A nanobody against ferrous iron transport protein A

The binder covers a patch of strands and loops on ferrous iron transport protein A from Eubacteriales, where hydrophobic side chains lie beside serines and an aspartate. All structures and binding effects described here come from computation, and none has been measured.

The target sequence is: MEHKKSLAFLPVGEKAKVLSVENSGDMKRRLQDLGVIKGTDISCILDSISGDIKVYLIRGAYIAIRKSDAELIFLK

The starting nanobody is: EVQLVESGGGLVQAGESLRLSCAASGSLSMYWQFGWYRQPPGKQREGVAAITRYGITQYAESVKGRFAISKANAKNTVYLQMNSLRPEDTAVYYCKVKRDDLDYWGQGTQVTVSS

Numbering runs sequentially along each chain, without an antibody scheme. In the starting binder's CDR1, Trp32 rests on target Val12, while Gln33 lies against target Asp47 and hydrogen-bonds to its backbone. In CDR2, Thr52 meets target Leu46, and Gln58 reaches the target stretch from Asp47 to Ile49. In CDR3, Lys98 and Asp101 form salt bridges with target Asp47 and Lys54, respectively. Each variant changes the running best, which is initially this binder.

1. What does Q58R do in CDR2? Computed binding goes down. Binder Gln58 lies against target Ser48 and Ile49 and hydrogen-bonds to the backbone of Asp47 and Ile49, whereas the arginine variant has no reliable pose. Arginine is longer and its side chain cannot accept hydrogen bonds, so it may match this backbone poorly.

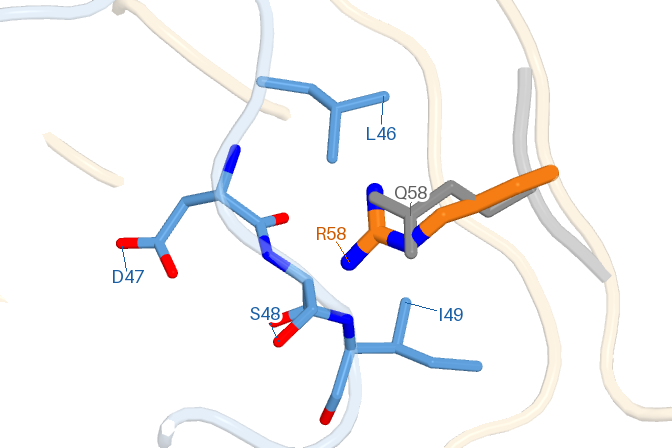
Q58R is laid onto the earlier pose, with the old side chain gray, the new one orange, and target Leu46 through Ile49 blue. Throughout, dashed lines are the polar contacts of just the one model drawn; the text follows the consensus of the predictions, so the two can differ.

2. How does the shorter polar side chain of Q58T fare? Predicted affinity decreases, and the binder cannot be placed with confidence. Threonine can form hydrogen bonds, but its hydroxyl may fall short of the target backbone that glutamine reaches.

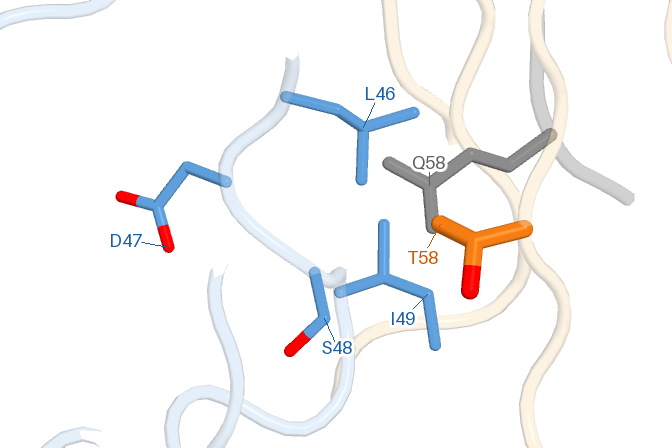
Q58T is shown with target Leu46, Asp47, Ser48 and Ile49.

3. What follows from T52I in CDR2? The change is predicted to diminish binding. Binder Thr52 touches target Leu46, but with isoleucine the docking becomes uncertain. Although the neighbor is hydrophobic, there may be too little room for a larger branched side chain.

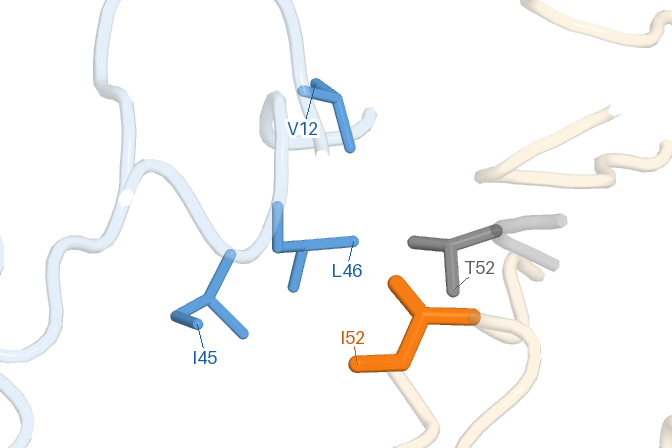
T52I appears beside target Val12, Ile45 and Leu46.

4. What is the effect of Q33E in CDR1? It brings a predicted loss, with no dependable pose. Binder Gln33 hydrogen-bonds to the backbone of target Asp47. Glutamate keeps the shape but removes the amide donor and would put a negative charge beside that aspartate, either of which could explain the result.

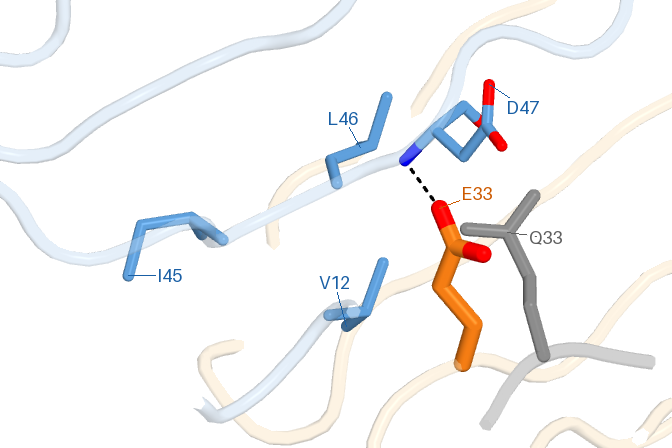
Q33E is drawn with target Val12, Ile45, Leu46 and Asp47.

5. How does D101L in CDR3 affect binding? It is predicted to be deleterious, and the complex becomes poorly defined. Binder Asp101 pairs with target Lys54 but also sits near the like charge of target Asp47. Leucine can form no salt bridge, which may cost more than relieving the repulsion returns.

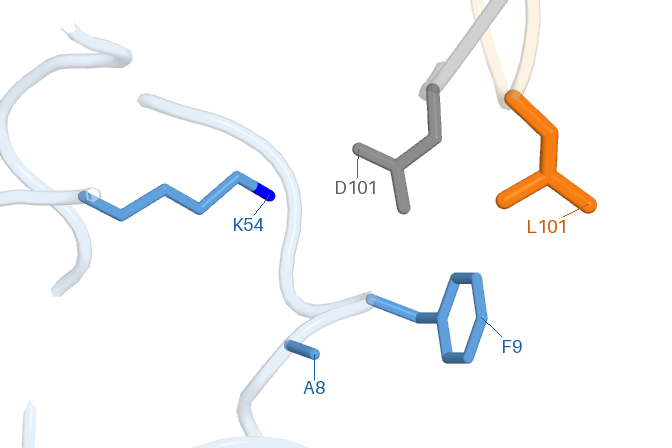
D101L is overlaid on the earlier pose near target Ala8, Phe9 and Lys54.

6. What happens with Y54H/Y59F in CDR2? The pair is predicted to be about neutral, so the running best stays. Binder position 54 makes no consistent target contact as tyrosine or histidine, and position 59 only grazes target Ile49 with or without its hydroxyl.

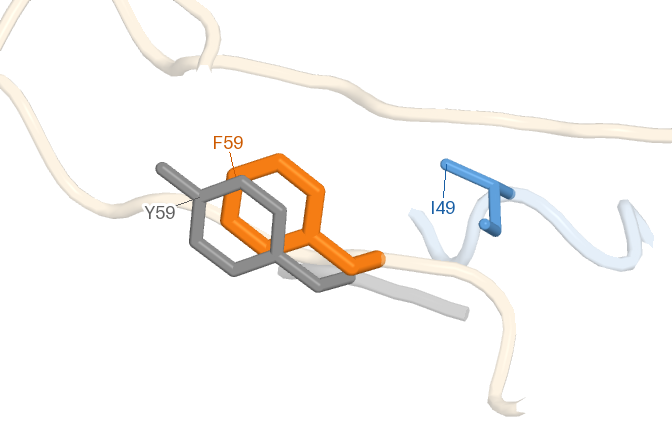
The Y59F change is shown with target Ile49.

7. What does a positive charge do in Q33R? Predicted affinity decreases. Arginine might be expected to pair with target Asp47, yet no trustworthy pose emerges. Binder Gln33 bonds to that residue's backbone, and a complementary charge apparently cannot replace the fit of the amide.

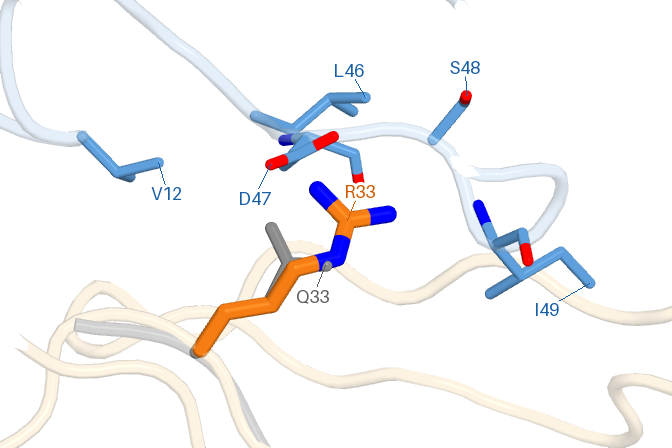
Q33R is laid onto the earlier pose with target Val12 and Leu46 through Ile49.

8. How does K98R in CDR3 compare with the running best? Computed binding goes down. Binder Lys98 rests against target Asp47 in a salt bridge, while the arginine variant docks uncertainly. The charge is retained, so the broader guanidinium group may be responsible, though the contacts do not settle this.

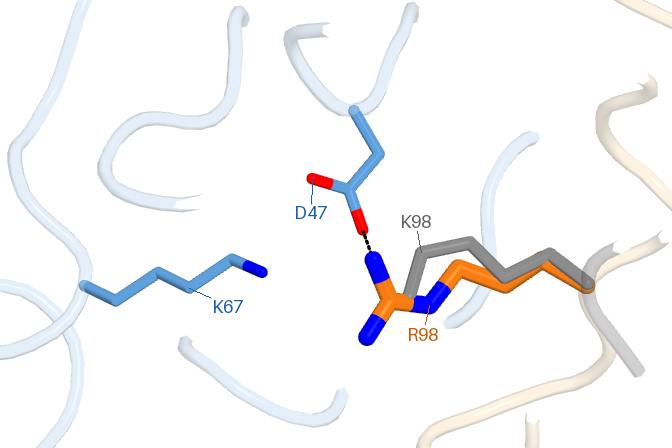
K98R appears with target Asp47 and Lys67.

9. What comes of Q33L? It is predicted to diminish binding and leaves the pose in doubt. Leucine has roughly glutamine's bulk, but its side chain cannot hydrogen-bond to the backbone of target Asp47. Together with the glutamate and arginine variants, this suggests that the neutral amide matters.

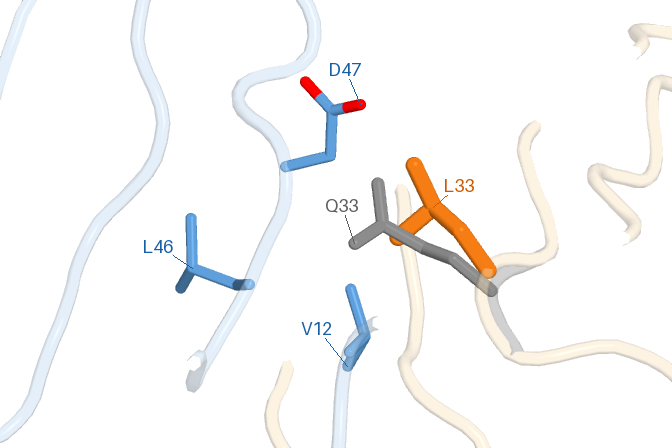
Q33L is superimposed on the earlier pose beside target Val12, Leu46 and Asp47.

10. What does I56K do in CDR2? The result is a predicted loss. Binder Ile56 only brushes target Ile45 and Leu46, yet the lysine variant has no convincing placement. A charge may be costly beside these hydrophobic residues, although such light contact makes the explanation tentative.

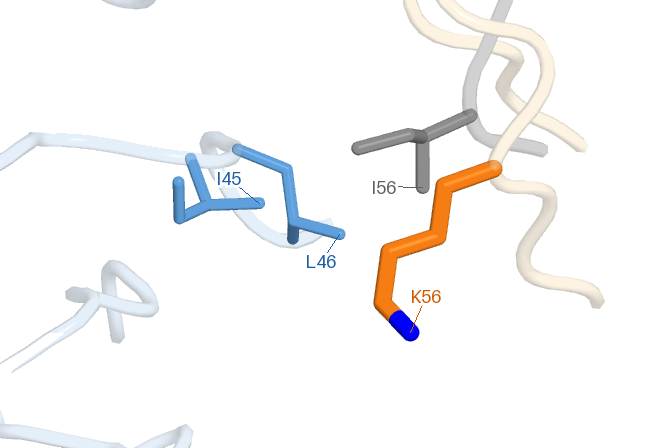
I56K is drawn next to target Ile45 and Leu46.

11. How does an aromatic ring fare in Q58Y? The change is predicted to be deleterious, with no well-defined complex. Tyrosine's rigid ring probably cannot reproduce glutamine's hydrogen bonds to the backbone of target Asp47 and Ile49. The starting binder remains the running best.

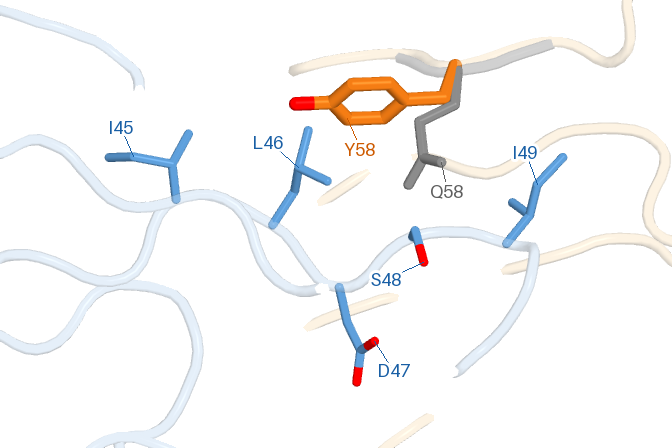
Q58Y is laid onto the earlier pose alongside target Ile45 through Ile49.

12. What follows from W32T in CDR1? Computed binding goes up, and this variant becomes the running best. Binder Thr32 rests on target Val12 as tryptophan does, while binder Gln58 loses its hydrogen bond to the backbone of target Asp47. The contacts do not explain the gain, though a compact side chain may fit more easily against this loop.

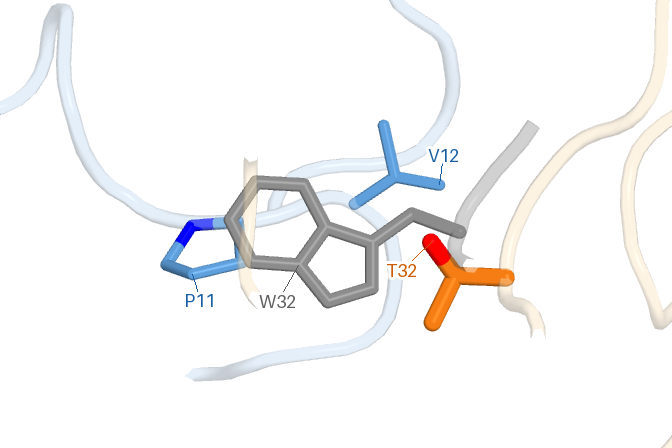
W32T is shown with target Pro11 and Val12.

13. What does T52S/Q58D do with Thr32 in place? Predicted affinity increases, and both changes are carried forward. Binder position 52 shifts its contact from target Leu46 to Ile45. Binder Asp58 keeps glutamine's contact with target Ser48 and its bond to the Ile49 backbone, but gives up packing against Leu46 and Ile49. Elsewhere, binder Gln33 gains contact with target Leu46, and binder Ile56 settles against target Ile45 and Tyr62. Target Asp47 loses its packing and salt bridge with binder Lys98, but is also no longer close to binder Asp101. The smaller side chains may let CDR2 sit more snugly, but neither change can be credited alone.

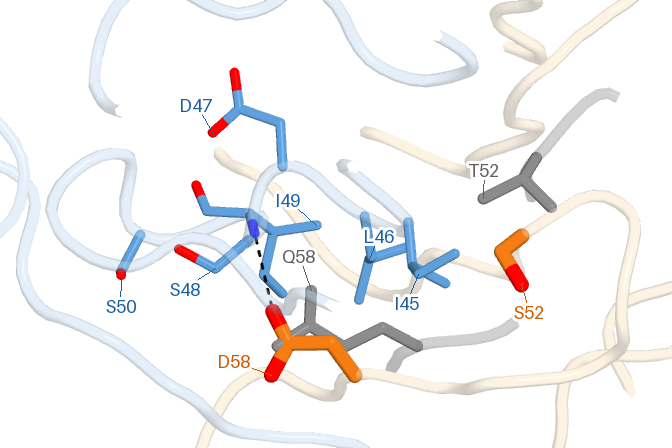
T52S/Q58D is drawn with target Ile45 through Ser50.

14. How does Y54S in CDR2 affect the complex? It is predicted to boost binding and joins the running best. Binder Tyr54 has no stable target contact, whereas serine lightly touches target Ile45 and Tyr62. So faint a contact explains little. Removing the ring may ease the loop's approach, which would fit the neutral result of the pair containing histidine here.

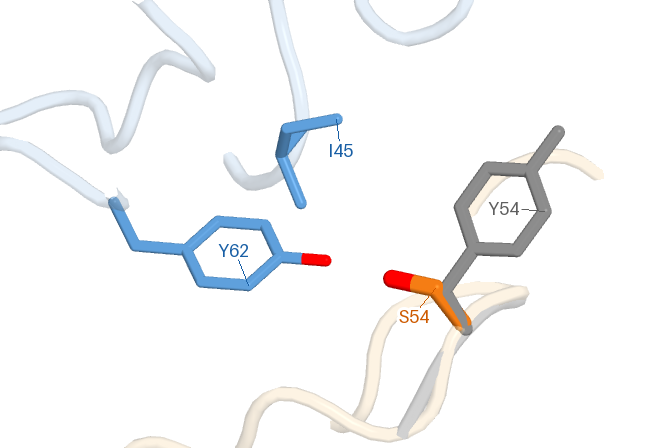
Y54S appears beside target Ile45 and Tyr62.

15. What is the effect of D58Y on this running best? It brings a large predicted loss. Tyrosine keeps the contact with target Ser48 and adds packing against Ile49 and Val55, but loses aspartate's hydrogen bond to the Ile49 backbone. Binder Tyr37 also gains contact with target Ile49, while binder Thr32 loses its contact with target Gly13. The extra packing apparently cannot make up for what is lost.

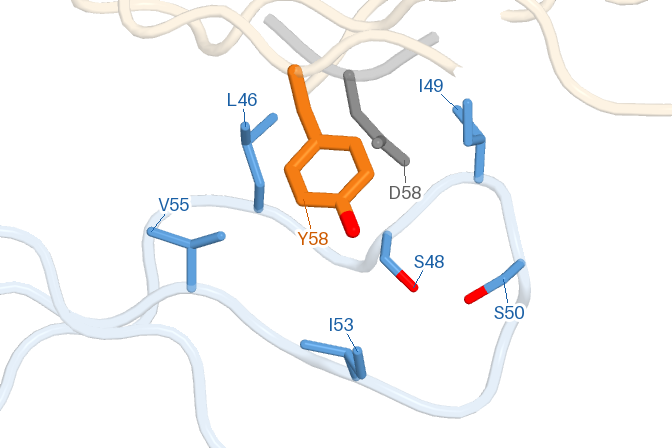
D58Y is shown among target Leu46, Ser48, Ile49, Ser50, Ile53 and Val55.

16. What happens with D58G? Computed binding goes down sharply. Glycine lacks aspartate's contact with target Ser48 and its bond to the Ile49 backbone, only skims target Leu46, and leaves the binder in a shifted pose. Both this and the tyrosine variant suggest that the hydrogen bond helps anchor CDR2.

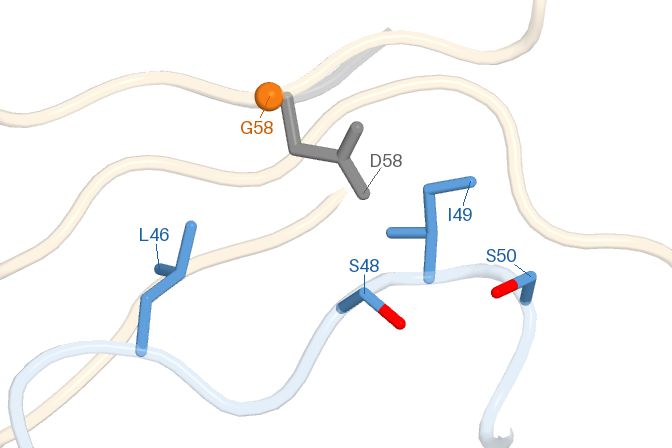
D58G is drawn with target Leu46, Ser48, Ile49 and Ser50.

The best design overall carries W32T/T52S/Y54S/Q58D. Its predicted binding is far better than that of the start, and its interface is modelled with confidence.

Its sequence is: EVQLVESGGGLVQAGESLRLSCAASGSLSMYTQFGWYRQPPGKQREGVAAISRSGITDYAESVKGRFAISKANAKNTVYLQMNSLRPEDTAVYYCKVKRDDLDYWGQGTQVTVSS

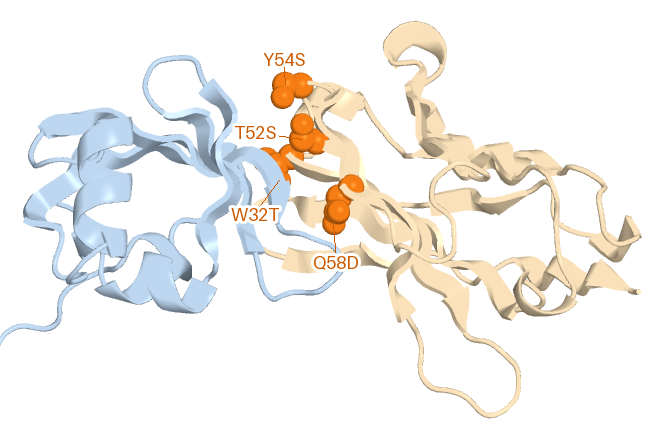
The whole final complex shows the target in pale blue, the binder in pale orange, and side chains that differ from the start as orange spheres.

The predictions favor a binder that hydrogen-bonds to this target's backbone and covers the hydrophobic residues beside it. Binder Gln33 bonds to the backbone of target Asp47 and lies against Leu46 and Asp47, while binder Asp58 bonds to the backbone of target Ile49 and touches Ser48. Position 33 appears to need a neutral amide, and position 58 a hydrogen-bond acceptor of suitable reach.

Around these anchors, the predictions favor compact side chains: binder Thr32 on target Val12 and Gly13, Ser52 on target Ile45 and Leu46, and Ser54 at the rim, although Ser52 is only tested together with Asp58. Hydrophobic binder Ile56 covers target Ile45 and Tyr62. Binder Lys98 and Asp101 end up against target Val12 and Pro11, respectively, so their value may not rest on their starting salt bridges. The predictions disfavor replacing Gln33, arginine, threonine, tyrosine or glycine at 58, isoleucine at 52, lysine at 56, arginine at 98 and leucine at 101.